The surface covered by the binder on this target, an HTH hxlR-type domain-containing protein, had two parts. One was a helical face that mixed acidic side chains with small nonpolar ones, and the other was the end of a neighboring helix with the loop that followed it.

Target sequence: MSNRAGLASAVRDSGLPSAFGILGKKWNGQILAALCEGPMKYSDLRRSVGPITDSVLSDRLGDLANAGLIERAQASMRPSHITYALSPQGDAIQPILDDLAVWAATNL

Starting minibinder, 71 residues: SSKIVRILRGIARSAEREYRRGGDRGIIEKRAKRALYLTKRAIAAARDPEDKRELEEIKERIEDLLRKLAQ

Here is the predicted structure of the unmutated complex.
Amino acid sequence: MSNRAGLASAVRDSGLPSAFGILGKKWNGQILAALCEGPMKYSDLRRSVGPITDSVLSDRLGDLANAGLIERAQASMRPSHITYALSPQGDAIQPILDDLAVWAATNL
Amino acid sequence: SSKIVRILRGIARSAEREYRRGGDRGIIEKRAKRALYLTKRAIAAARDPEDKRELEEIKERIEDLLRKLAQ
């Protein structure tokens, strides 16, 4: 009894709920995966992610920035000069997403 | 190429690109070490000889990147 409760507690306390709070939302994983290729302009990111609306993409980028996983960079006041990139904190997700992609290709 | 070969080749290329653009060497090294582990597992599991040959090539690319990072 206590060992099963201990295992369930370990999962709840493991950070997985926080991780899936991000990765479980549609588009977030795809946005992060696209940015693993390097910094991207908004238009390139939208094209890479697929049939996402501007409203939804804007919201997701805001959420990911608020979580500290991506950074917005603007070299000028022109919108075409805005790029998004993984933050230093977000860069750490790259090997995790690699693992997930390989696992999925092998097992699903 | 099989799906696993394409994914692992893509990961190797992406890590190489980050190296060339001067990305965080610690992150690149961690990513490359994981990719090497995954590639070695894929080689061991490969049933198609052509997949195995392609995976060995990918392994060599990752090993080369790791050597550059050690300099």

Every structure and outcome described here was computed, and none was measured. Each mutant was compared with the baseline, the best design up to that point, and all edits were made in the binder.

The edit K3→R exchanged one positive side chain for another early in helix 1. The starting design had no reliable placement on the target, so K3 had no assignable partners. Predicted binding was essentially unchanged. The placement remained uncertain, and K3 was kept.

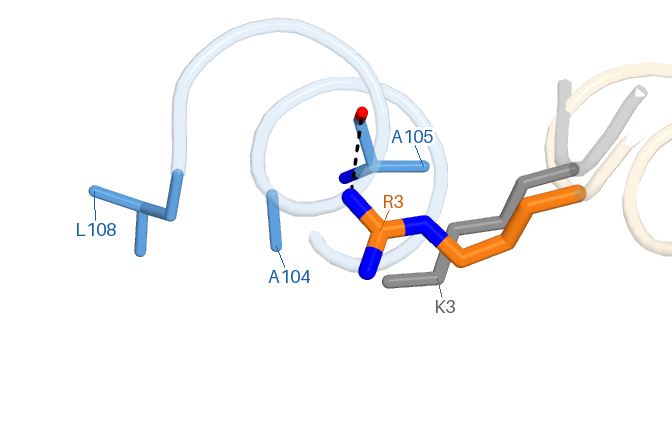
K3→R near target A104, A105 and L108, with the old side chain gray, the new one orange and target residues blue. These views use one predicted model apiece and draw its polar contacts as dashes; the description keeps to bonds found in a majority of the models.

In helix 2, I27→M replaced a branched side chain, whose contacts were likewise unknown, with a more flexible nonpolar one. It made no appreciable difference to predicted binding. Methionine did not settle the binder's position, and the baseline stood.

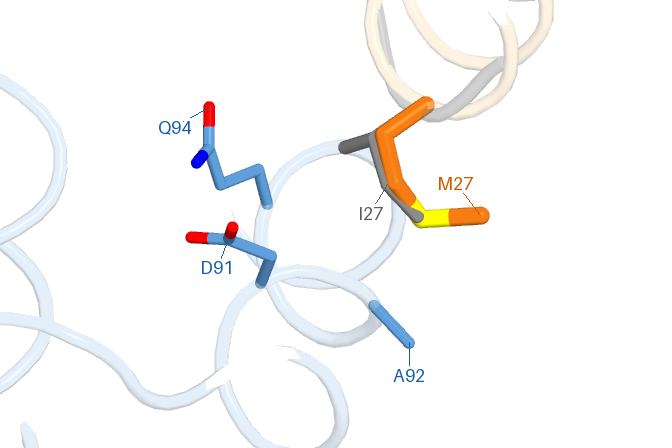
I27→M with target D91, A92 and Q94.

R34→K kept the charge of another helix 2 residue with no established partner, but traded its guanidinium group for an amine. This mutant was predicted to impair binding and was set aside. Lysine offers fewer hydrogen bond donors than arginine, although without a dependable model of either complex the cause stayed open.

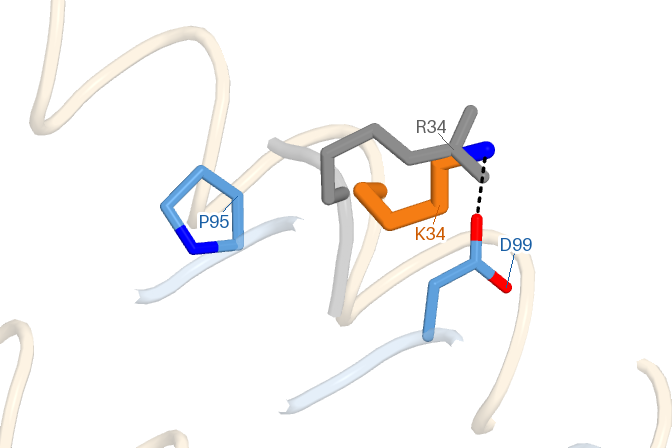
R34→K beside target P95 and D99.

With I11→H, a polar ring took the place of a helix 1 isoleucine whose contacts were undefined. The edit impaired predicted binding and was dropped. Histidine could not be located against the target with any certainty, so contacts offered no explanation.

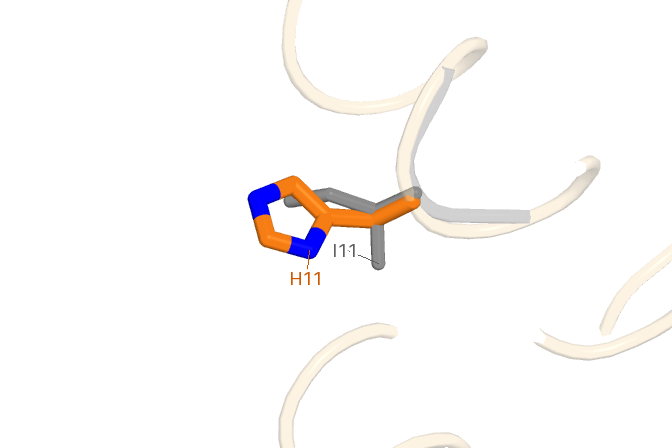
I11→H, with the old binder superimposed on the new pose and no target residue near enough to draw.

I11→Y put a larger aromatic ring at the same position, again starting from unknown contacts. Tyrosine, too, was predicted to impair binding. The complex remained unresolved, but the two results suggested that rings suited this position less well than isoleucine, which stayed.

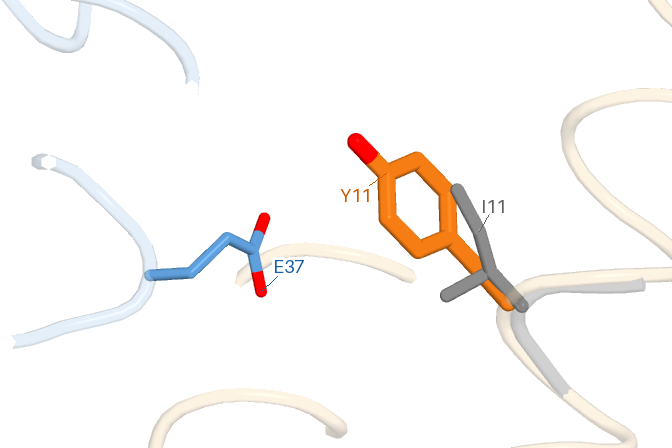
I11→Y near target E37, with the old binder superimposed on the new pose.

Further along helix 1, E18→N replaced a glutamate, also without defined partners, with a shorter neutral amide. The mutant was predicted to improve binding and became the baseline. The binder now took up a credible position, in which its N18 formed hydrogen bonds to the target's C36 backbone and to Q94. Asparagine can donate hydrogen bonds as well as accept them, whereas charged glutamate only accepts. Removing a negative charge near target E37 may also have helped.

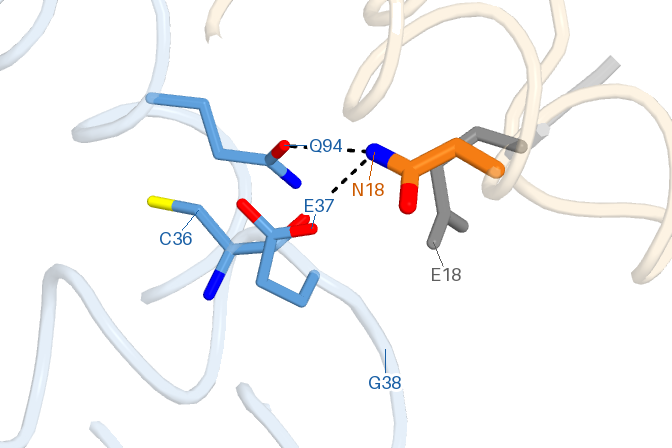
E18→N among target C36, E37, G38 and Q94.

R31→I placed a nonpolar residue in helix 2. The arginine had lain against target Q94 and P95, hydrogen bonded to Q94 and formed a salt bridge with D98. Predicted binding was severely impaired, and the edit was rejected. The mutant no longer had a well-defined position on the target, probably because isoleucine could supply neither the reach nor the polar interactions of arginine.

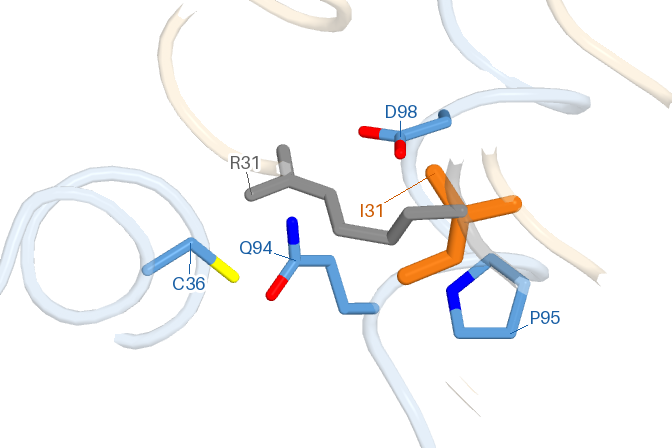
R31→I with target C36, Q94, P95 and D98.

I7→V trimmed a carbon from a helix 1 side chain that had rested on target A101. This greatly improved predicted binding, and V7 joined N18 in the baseline. Valine nestled against target A101, V102 and A105. The smaller residue thus touched more of this nonpolar patch, perhaps because it allowed the two helices to sit closer together.

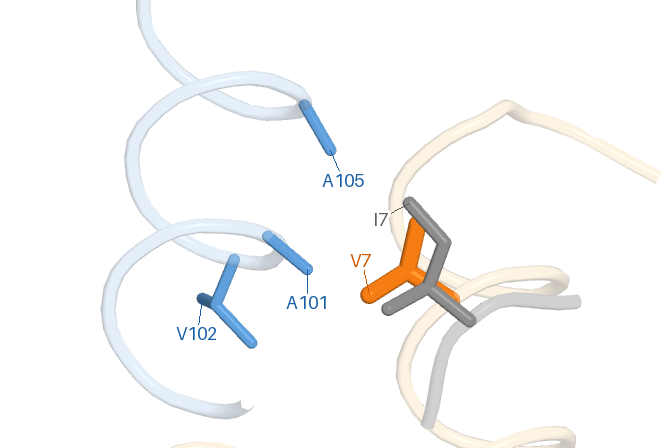
I7→V facing target A101, V102 and A105.

I11→K introduced a positive charge where the binder's isoleucine had leaned against target D98. The mutant was predicted to impair binding sharply and was discarded. A salt bridge to the aspartate might have seemed plausible, but no trustworthy arrangement of the complex emerged. Together with histidine and tyrosine, lysine suggested that this position needed a compact aliphatic shape, even beside an acidic residue.

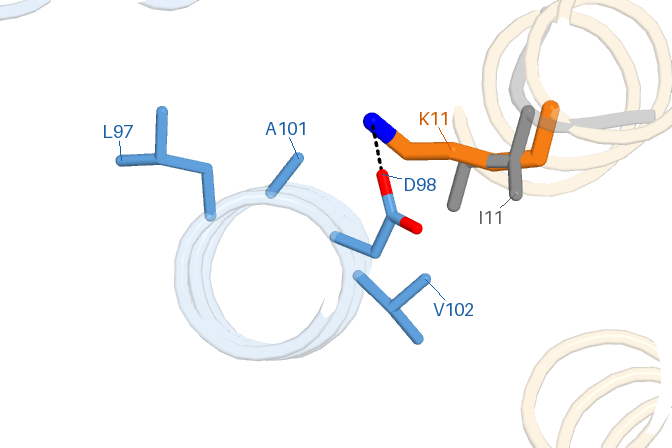
I11→K near target L97, D98, A101 and V102.

N18→I substituted a hydrocarbon of similar size for the amide that had hydrogen bonded to the target's C36 backbone and Q94. A large impairment of binding was predicted, so N18 stayed. Isoleucine only grazed target C36, E37 and Q94. Elsewhere, binder I27 lost its contact with target Q94, and binder D24 was no longer near target D91. Since asparagine outperformed both glutamate and isoleucine, the site probably favored a neutral hydrogen bonding group, and removing the charge alone was not enough.

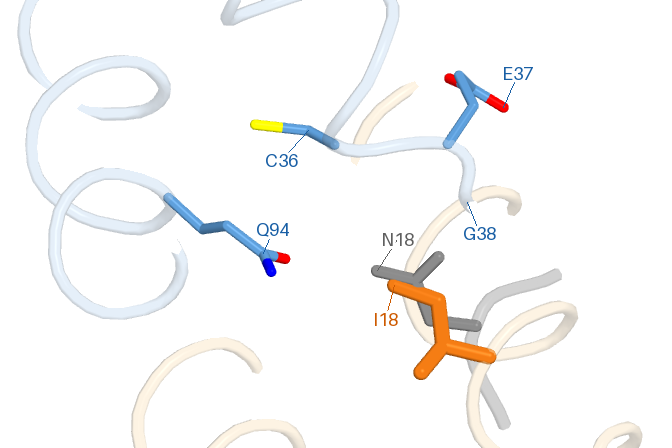
N18→I among target C36, E37, G38 and Q94.

One helical turn earlier, S14→N enlarged a serine that had also hydrogen bonded to the backbone of target C36. It strongly impaired predicted binding and was not retained. Asparagine lay against target E37 without making the backbone bond, and binder D24 again moved away from target D91. The longer side chain was apparently unable to reproduce the close geometry of the serine hydroxyl.

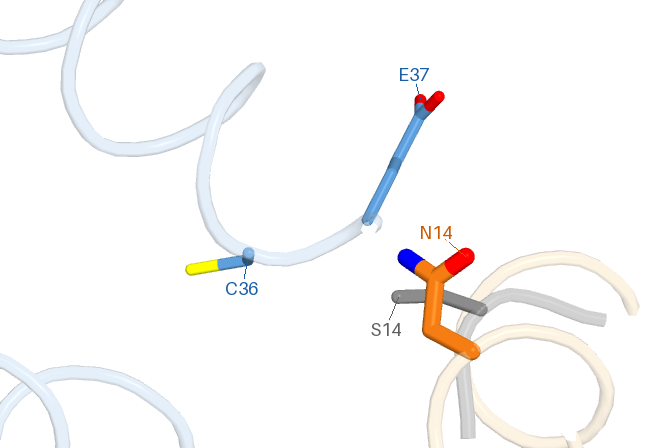
S14→N beside target C36 and E37.

In helix 2, L38→H put an imidazole ring in place of a leucine that had touched target V102. Binding was predicted to improve, and H38 was carried forward with V7 and N18. Histidine preserved the V102 contact and added a hydrogen bond to target D99. Binder R21 also came to rest on G38 and P39 in the target loop, while binder L8 lost touch with target V102. Histidine likely suited this boundary between nonpolar and acidic surface because it could engage both.

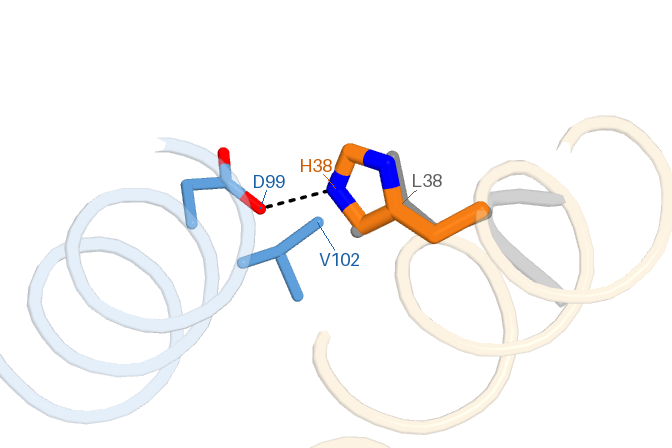
L38→H with target D99 and V102.

I11→K was then made in the baseline containing H38, where the isoleucine still lay against target D98. Once again, lysine greatly impaired predicted binding. The binder could not be placed reliably, which suggested that the hydrogen bond added on helix 2 could not make up for disturbed packing on helix 1. I11 was retained.

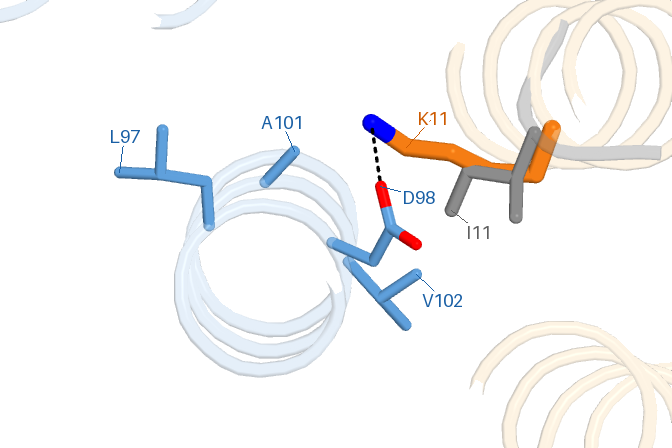
I11→K in the H38 background, near target L97, D98, A101 and V102.

K3→I removed the charge from a binder residue that had rested against target A105. Predicted binding stayed about level, and the baseline was unchanged. Isoleucine touched the same alanine, while binder I4 gained contact with it and binder V7 lost contact. Binder D24 also drew away from target D91. These small rearrangements may have offset one another.

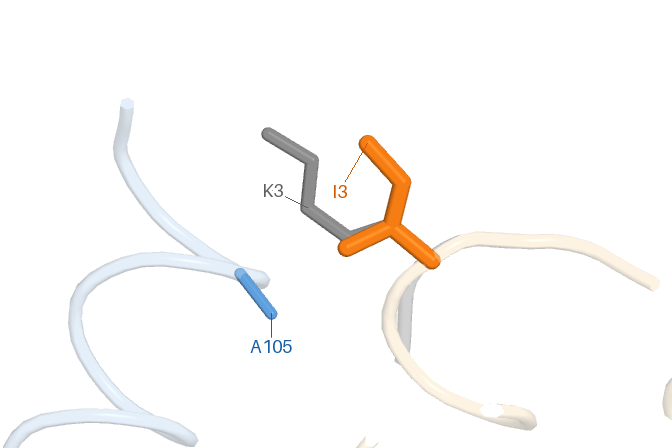
K3→I beside target A105.

R34→Y set an aromatic ring where the binder's arginine had formed a salt bridge with target D99. The mutant was predicted to impair binding severely, so R34 remained. Tyrosine only brushed D99, binder R21 left target G38 and P39, and binder D24 parted from target D91. Loss of the salt bridge was a likely cause. Lysine had also fared worse here, albeit in an uncertain complex, so arginine's length or guanidinium group may have mattered along with its charge.

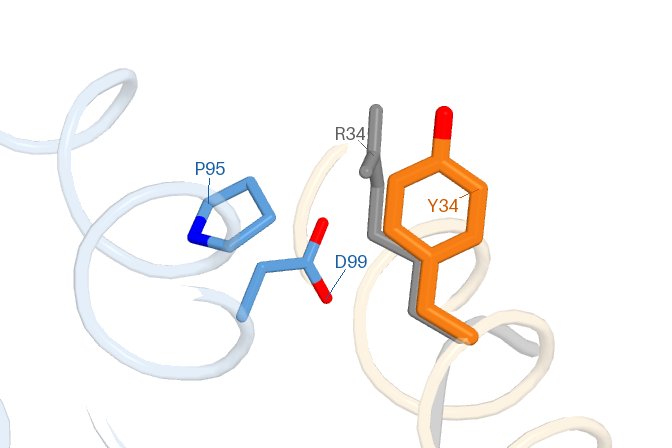
R34→Y with target P95 and D99.

K3→A cut the lysine lying against target A105 back to a methyl group. The prediction for binding hardly shifted, and the edit was not adopted. Alanine made only glancing contact with A105, while binder I4 settled against that residue and binder R34 against target P95. With arginine, isoleucine and alanine all tolerated, the side chain at position 3 appeared to contribute little.

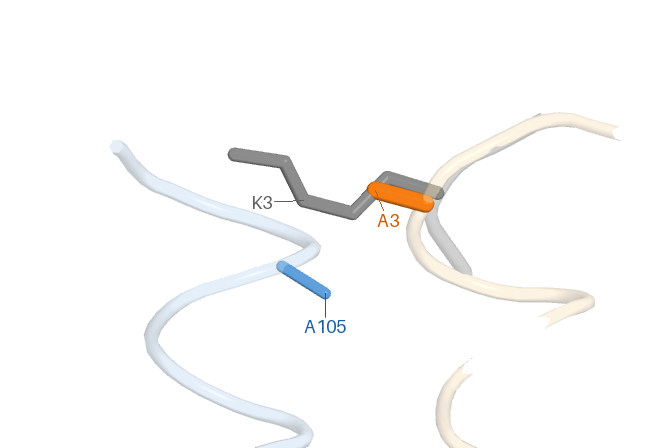
K3→A beside target A105.

The best design of the series was I7→V/E18→N/L38→H, which was predicted to bind far better than the starting design.

Final sequence: SSKIVRVLRGIARSAERNYRRGGDRGIIEKRAKRALYHTKRAIAAARDPEDKRELEEIKERIEDLLRKLAQ

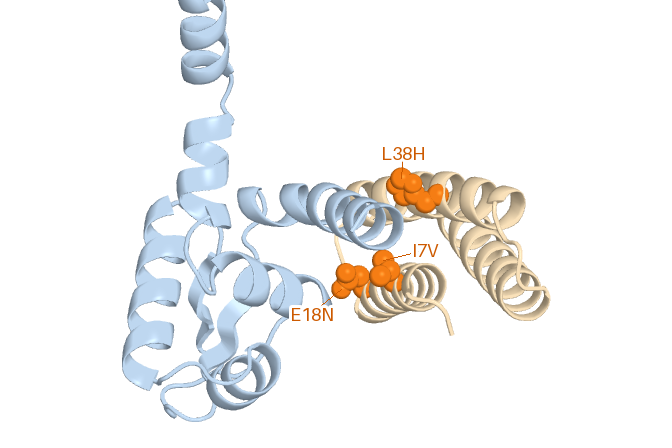
The whole final complex, with the target pale blue, the binder pale orange and the side chains that differ from the start shown as orange spheres.

Against this target, the predictions favored a binder with two helices closely matched to the surface in size and chemistry. On helix 1, they favored a small branched residue, V7, over the target patch of A101, V102 and A105, and an aliphatic I11 against target D98. The short, neutral polar residues S14 and N18 supplied hydrogen bonds to the target's C36 backbone, with N18 also reaching target Q94. On helix 2, the preference was for arginines at 31 and 34, paired with target D98 and D99 respectively, and for histidine at 38, spanning target D99 and V102.

Binder position 3 was permissive, and position 27 accepted methionine, though only in a design of uncertain placement. Binder R17 formed a salt bridge with target E37, R21 covered the target loop, and K30 touched target P95, but none was edited, so their importance was untested. Binder D24 sat near the like-charged target D91, yet no mutant that separated them improved predicted binding.

The choices to avoid, according to the predictions, were extra bulk at binder positions 7 and 14, rings or lysine at 11, an acidic or nonpolar residue at 18, and the loss of arginine at 31 or 34.